The target is a pyridoxamine 5'-phosphate oxidase family protein from Bacillota.

Target sequence: MSKNYDKPKYIDTKRSDSGDNEKKEQKIKYIKEMIETELFGVLATKGDTECYTSLISFACDDNFKTLVFATPIKTKKYTMIEKNTNVSILVDNRSSNKKSLNDIAAVTSLGQGRILEDKKEIQKWSKLLIDKHSYLDEFISAETTAVVLVEISKYLYVSSFQETIEWSPS

Starting minibinder sequence: GRLEEIKKLMDEVDSDDPKVREKAIKQIFRILPKALKEIDSEEDDEEYDELIDQVIELAAERVAQGNLLFLYILEYAI

The predicted pose of the binder on its target:
Amino acid sequence: MSKNYDKPKYIDTKRSDSGDNEKKEQKIKYIKEMIETELFGVLATKGDTECYTSLISFACDDNFKTLVFATPIKTKKYTMIEKNTNVSILVDNRSSNKKSLNDIAAVTSLGQGRILEDKKEIQKWSKLLIDKHSYLDEFISAETTAVVLVEISKYLYVSSFQETIEWSPS
Amino acid sequence: GRLEEIKKLMDEVDSDDPKVREKAIKQIFRILPKALKEIDSEEDDEEYDELIDQVIELAAERVAQGNLLFLYILEYAI
């Protein structure tokens, strides 16, 4: 049988129905679980004439409004964020779920990047990163490393069965 | 030199002992930023790029062999 890969469904988050609300809440729970548990994502940054994708490790705040990651200052991703704050982060479970394609899902996180300059903010958000990624304390603490927040406007969730949801965490 | 020390630590990231792996990764993250900063202060862009390219190549080989901890090292270099 042919599957329709080109027409994912999405759930309008502004419309409320008791049955639809329960399905929406369950899919929001899936978004939260993926963001909490997956270690790595693909960051997309934008230039004048190019897009660039790169690997990042990330963490999130308690309400899923902000993701945080760290990067060496001397990288293309850092330079691009300085010039254009529009970013997205793709998170998927391909590496953690190798047994069935039916269990594969992805979350696209859309938002604005902000390079932190305040020492108290840097300390706060570095702690979230280190708590999730204990291997990275020396990397995150280095003076040549910047801490970057991504203020999320929207999550887009897609599963292998064309189940989709758009969720605005604020 | 700098690359040889990093290569030795990468072998320790492949250790069967999780404490050895963790110590090695943390030591790489102490050494690599310092080495790159020193090269940058000497304005040797070619040596800087060569060190980064070698770290990418070596870490990617170890990821391809199945050690996903090297993704943290790749993240730094990319």

All structures and effects described here come from a prediction model and may not reflect real binding.

The first design combines K26R and F29W in the binder's second helix with E75K in its fourth. In the parent sequence, K26 touches target Y135 and forms a salt bridge with D137, while F29 rests against target L136, E138 and F139. E75 lies along target L55, I56 and S57, hydrogen bonding to the backbone and side chain of the serine. Carrying these changes, the binder is predicted to attach far less firmly. The model cannot place it reliably, so the charge reversal at 75 and the larger ring at 29 are only suspects.

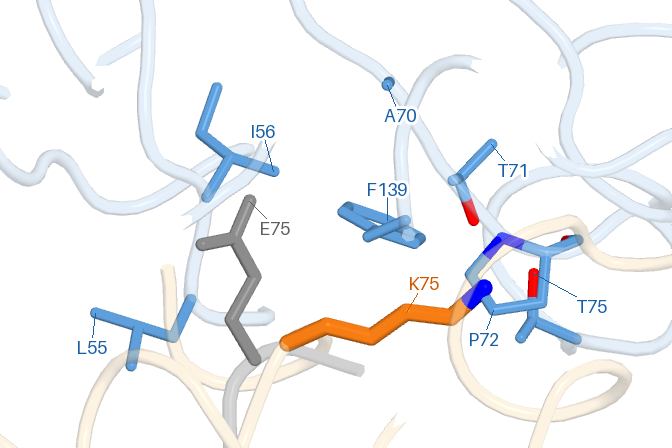
E75K overlaid on the parent's pose near target L55, I56 and F139, with the old side chain gray, the new one orange and target residues blue. Dashes in these pictures mark polar contacts in a single prediction; the text goes by what most predictions agree on, which may be fewer bonds.

The second design pairs D40E, at a loop residue salt-bridged to target K74, with E75D, which shortens the acid facing target S57. Benchmarked against the parent sequence, it ranks lower for predicted binding. E40 keeps the salt bridge and D75 the hydrogen bonds, though D75 fits less closely against S57. Aspartate may hold its charge awkwardly beside hydrophobic target L55 and I56, but neither change is tested alone.

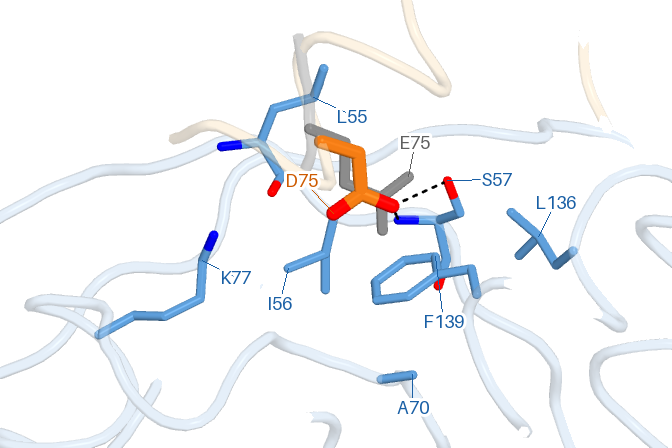
E75D beside target L55, I56 and S57.

F29L next replaces the ring lying on target L136 and F139, and K37R alters a second-helix lysine that pairs with target E143 and touches T144. Predicted affinity decreases sharply, and no dependable binding geometry emerges. Leucine may cover the hydrophobic patch less well than phenylalanine, or the broader head of arginine may fit poorly.

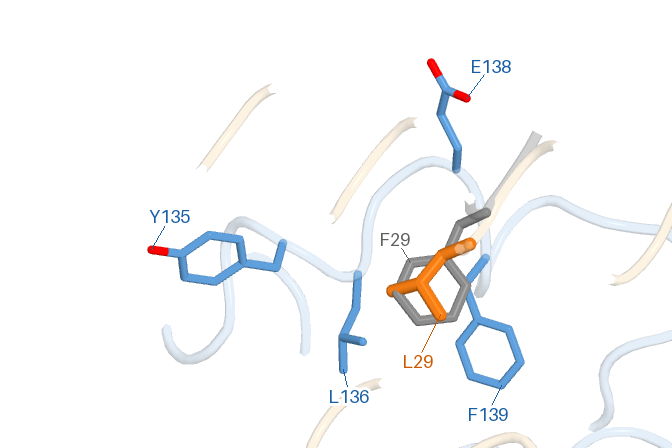
F29L with target Y135, L136, E138 and F139.

In the fourth design, K26H replaces the partner of target D137, and I78D puts an acid at the binder's C-terminus, where the backbone hydrogen bonds to target Y52. Computed affinity turns out much lower, with the binder's placement uncertain. Histidine, being mostly neutral, is a poor substitute in a salt bridge, and an extra charge beside the terminal carboxylate may also be costly.

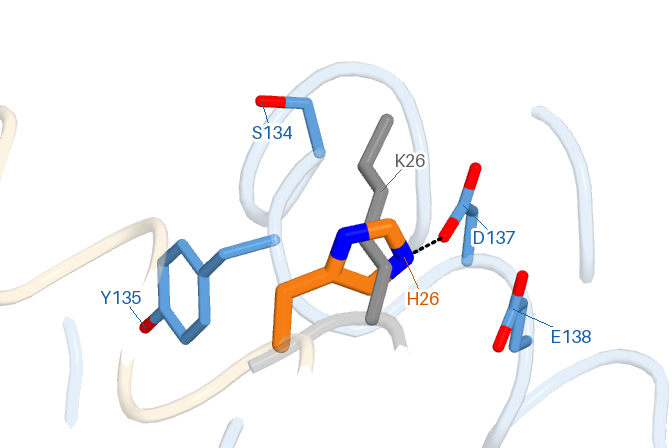
K26H near target Y135, D137 and E138.

The fifth design introduces P33S, at a second-helix proline touching target A142, and I78S, at the terminal residue bonded to target Y52. The predicted effect is strongly favorable, and this design becomes the parent sequence. S33 only grazes target A142 and T144, and the backbone of S78 bonds to target K77 instead of Y52. Binder L36 now reaches target K74 and T144, and K26 reaches E138, while the contacts of binder F29 with E138 and of D40 with K74 disappear. Removing proline may let the helix settle against the target, and serine may suit the chain end, but their contributions cannot be separated.

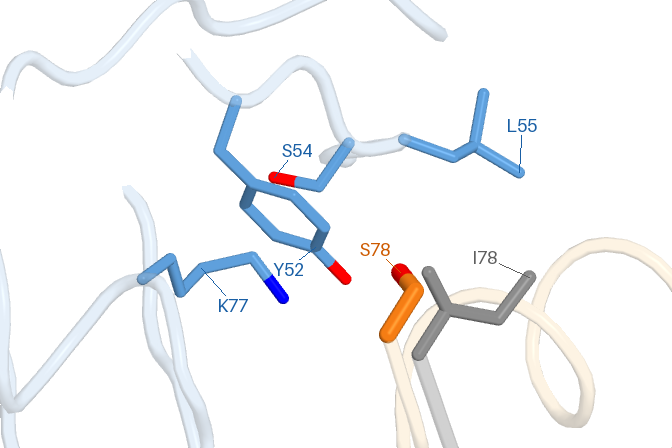
I78S among target Y52, S54, L55 and K77.

K26N, Y48R and E75R follow together. Binder K26 lies against target D137 and E138, third-helix Y48 against target K74, and E75 against the target strand bearing S57. With these changes the binder is expected to hold far less firmly, and its position is unresolved. Plausibly, asparagine gives up the salt bridge to D137, while the new arginines face repulsion from target K74 and K77.

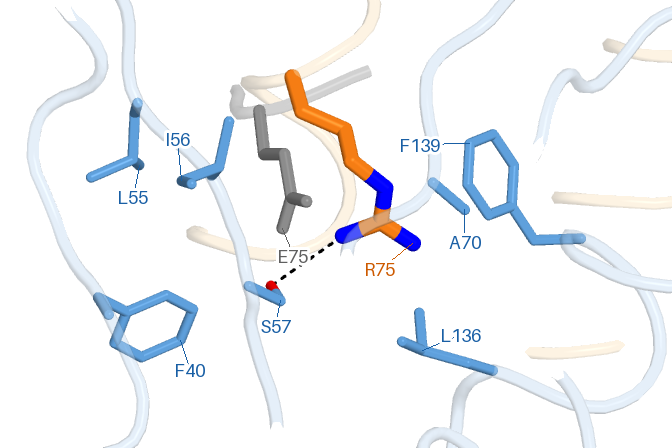
E75R near target F40, L55, I56 and S57.

The seventh design contains E22V, at a second-helix residue touching target Y135, K26H, at the partner of target D137, and S78V, at the terminus bonded to target K77. It ranks below the parent sequence for predicted binding. V22 still touches Y135, and H26 contacts target Y135 and E138 and bonds to the backbone of S134, but the salt bridge is gone. V78 adds a backbone bond to target Y52 and contact with L55. The lost charge pair may outweigh these gains, or a hydrophobic terminus may itself be unhelpful.

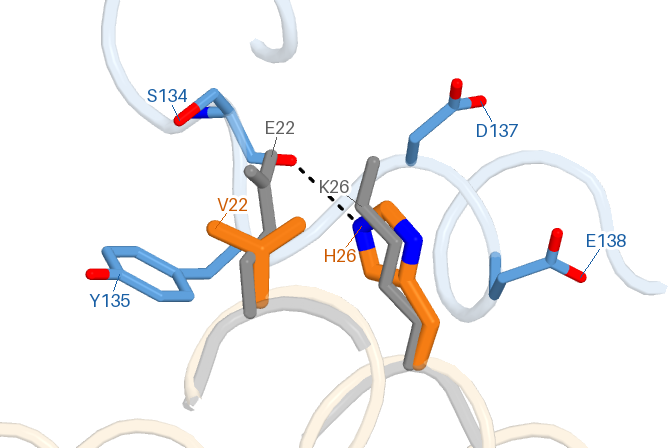
K26H and E22V with target S134, Y135, D137 and E138.

D45E lengthens a third-helix acid paired with target K74, and is joined by E75D opposite target S57. Modelled affinity decreases relative to the parent sequence. E45 retains its salt bridge. D75 keeps its hydrogen bonds and gains a salt bridge and backbone bond to target K77, which loses its bond to binder S78. The contacts do not clearly explain the decline, although its recurrence with E75D suggests that aspartate suits this site poorly.

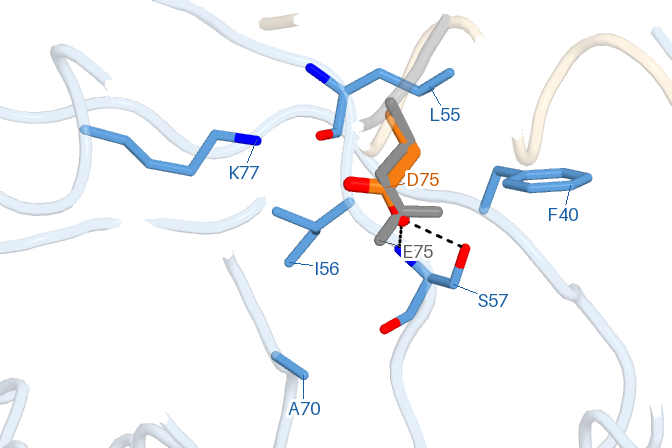
E75D with target L55, I56, S57 and K77.

The ninth design makes K37H, at the lysine paired with target E143, and S78T, at the serine bonded to target K77. Predicted affinity turns out essentially unchanged, and the parent sequence is retained. H37 trades the salt bridge for a hydrogen bond to E143 and still touches target T144. The backbone of T78 bonds to both target Y52 and K77, and that of binder E75 also reaches K77. Unless the effects cancel, position 37 can do without a full charge and position 78 accepts either small hydroxyl residue.

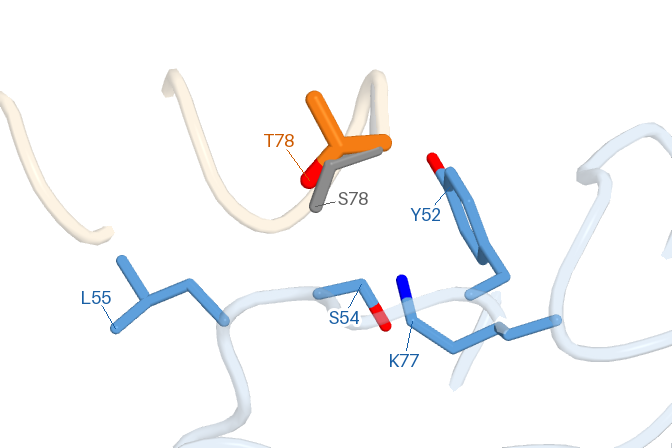
S78T beside target Y52, L55 and K77.

E22V, beside target Y135, is next combined with L36H, at the leucine touching target K74 and T144, and E75I, at the acid bonded to target S57. The computed effect is strongly unfavorable. V22 and H36 keep the same neighbors, while I75 meets target F40, L55 and I56 but leaves S57. Binder K37 loses its close fit against target E143 and T144, as does binder L71 against L55. These wider losses suggest that branched bulk at 75, or a polar ring at 36, shifts the helices.

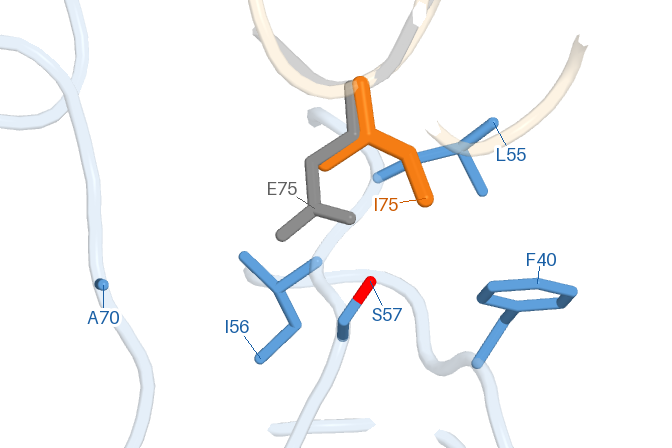
E75I among target F40, L55, I56 and S57.

The eleventh design carries E22V, K37R and Y48E, at residues touching target Y135, E143 and K74, respectively. The binder is predicted to attach much less firmly, and no trustworthy complex is obtained. Glutamate might seem a natural partner for K74, but it removes the aromatic face on which the lysine's chain rests. E22V and K37R have each appeared only in poorer designs, however, so the cause remains open.

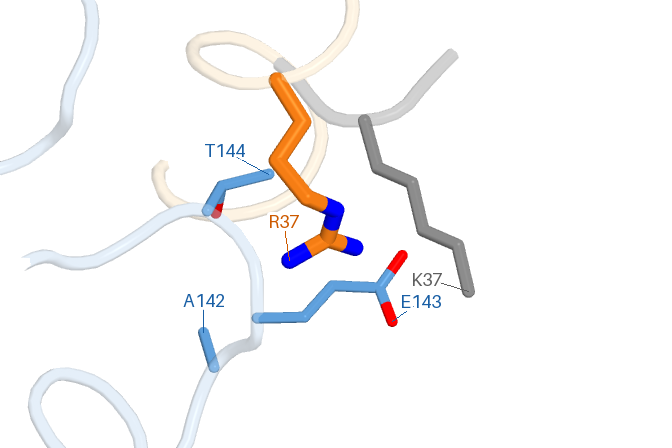
K37R superimposed on the parent's pose near target A142, E143 and T144.

I25W and L69F place aromatic rings at two residues, in the second and fourth helices, that both contact target Y135. Against the parent sequence, this design ranks lower for predicted binding. Both rings still touch Y135 without finding new partners, and binder E75 gains a backbone bond to target K77. The space around the tyrosine may be too tight for so much added bulk.

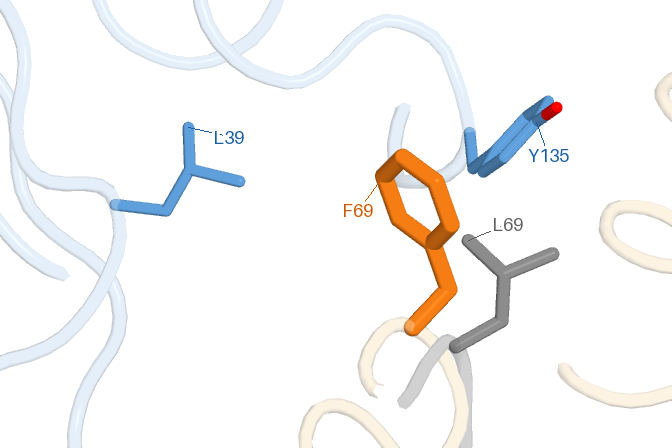
L69F with target L39 and Y135.

The thirteenth design trims the same neighbor of target Y135 with I25V, and enlarges a fourth-helix residue lying on target F40 and L55 with L71F. Expected affinity is roughly maintained, and the parent sequence stays. Both new residues keep their predecessors' contacts, suggesting that these hydrophobic sites allow modest differences in size.

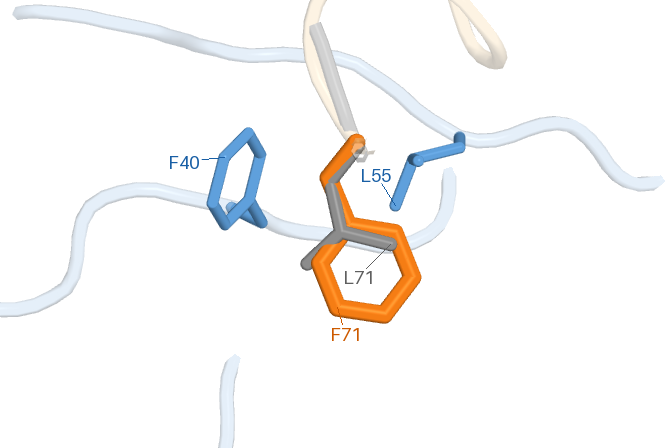
L71F against target F40 and L55.

E75D, opposite target S57, is then paired with Y76N, at the adjacent tyrosine covering target P72 and F139. Predicted affinity turns out far lower. D75 keeps its hydrogen bonds and adds a backbone bond to target K77, N76 still touches P72 and F139, and binder K37 sits less closely against target E143. The drop exceeds those of the other E75D designs, suggesting that a short polar amide covers this hydrophobic surface poorly.

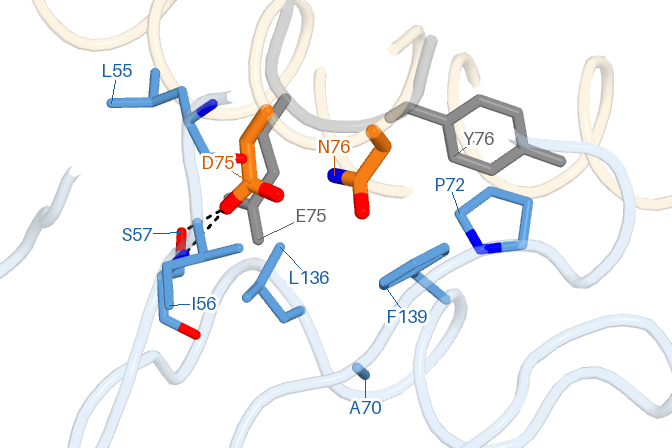
E75D and Y76N with target L55, I56, S57, P72 and F139.

Y48F removes the hydroxyl from the ring touching target K74, and S78I restores isoleucine at the terminus bonded to target K77. The modelled effect is unfavorable. F48 still meets K74, and I78 bonds through its backbone to target Y52 and K77 and touches L55, while binder K37 loosens against target E143. As with valine, the extra terminal contacts bring no evident benefit. A preference for a small polar residue at 78 would fit, though Y48F may contribute.

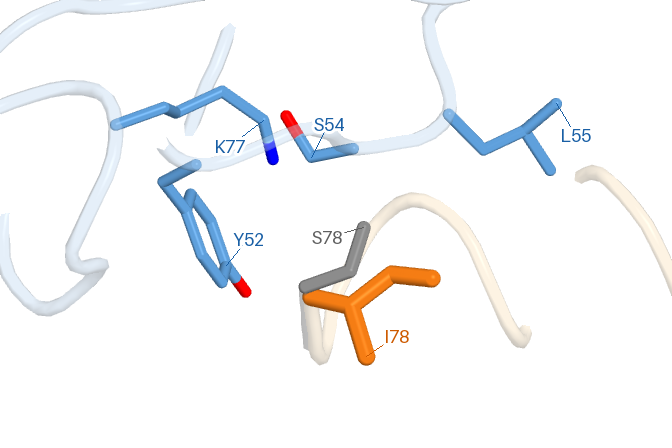
S78I near target Y52, L55 and K77.

The sixteenth design combines I25V, beside target Y135, with E75A, at the acid bonded to target S57, and Y76M, at the ring covering target P72 and F139. So changed, the binder is predicted to attach more firmly, and all three changes are kept. V25 and M76 preserve their contacts. A75 gives up the bonds to S57 but touches target L55 and I56 and bonds through its backbone to K77. Binder K26 and K37 lose some close contact but keep their salt bridges. Alanine may avoid the cost of burying a charge without adding bulk, while flexible methionine may mold to the hydrophobic surface. The earlier neutral design containing I25V points toward these two changes, without isolating either.

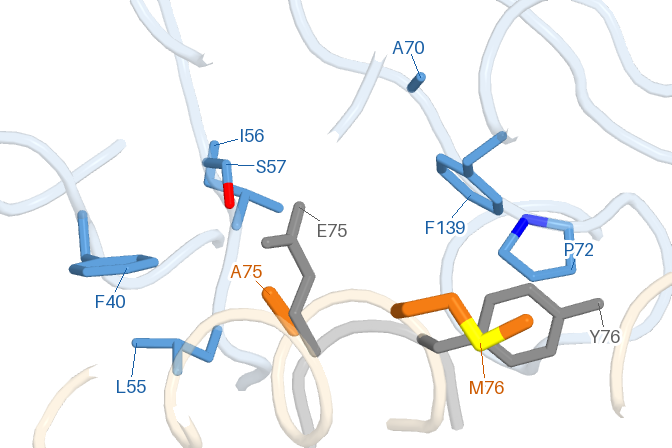
E75A and Y76M with target L55, I56, S57, P72 and F139.

This design is the best overall. It differs from the start by I25V, P33S, E75A, Y76M and S78 in place of isoleucine, ranks far higher for predicted binding, and has a confidently modelled interface.

Final sequence: GRLEEIKKLMDEVDSDDPKVREKAVKQIFRILSKALKEIDSEEDDEEYDELIDQVIELAAERVAQGNLLFLYILAMAS

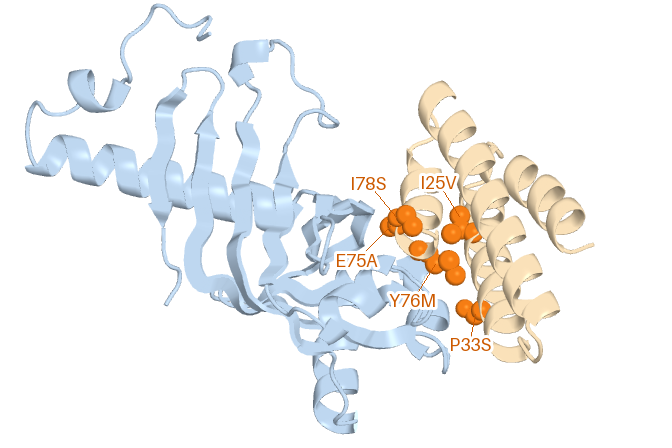
The final complex, with the target pale blue, the binder pale orange and side chains that differ from the start as orange spheres.

The predictions favor a hydrophobic center supplied by the binder's second and fourth helices. Moderate aliphatic residues at binder 25 and 69 flank target Y135, phenylalanine at 29 covers target L136 and F139, and leucine or phenylalanine at 71 meets target F40 and L55. Binder Y72, never varied, spans target F40, S57, Y135 and L136 and hydrogen bonds to H133. The best design has alanine at 75 against target L55 and I56, and a sizable nonpolar residue at 76 over target P72 and F139.

Around this center, the predictions favor complementary charges: binder K26, R30 and K37 face target D137, E138 and E143, although histidine appears tolerable at 37. Target K74 is enclosed by binder L36, I39 and Y48 and paired with D45 and D49. Serine is favored at binder 33, together with serine or threonine at 78.

Designs are predicted to fare worse with basic residues, aspartate or isoleucine at binder 75, asparagine at 76, large rings at both 25 and 69, replacements for K26, F29 or Y48, or a hydrophobic or acidic residue at 78. Because every change was made alongside others, these preferences remain inferences.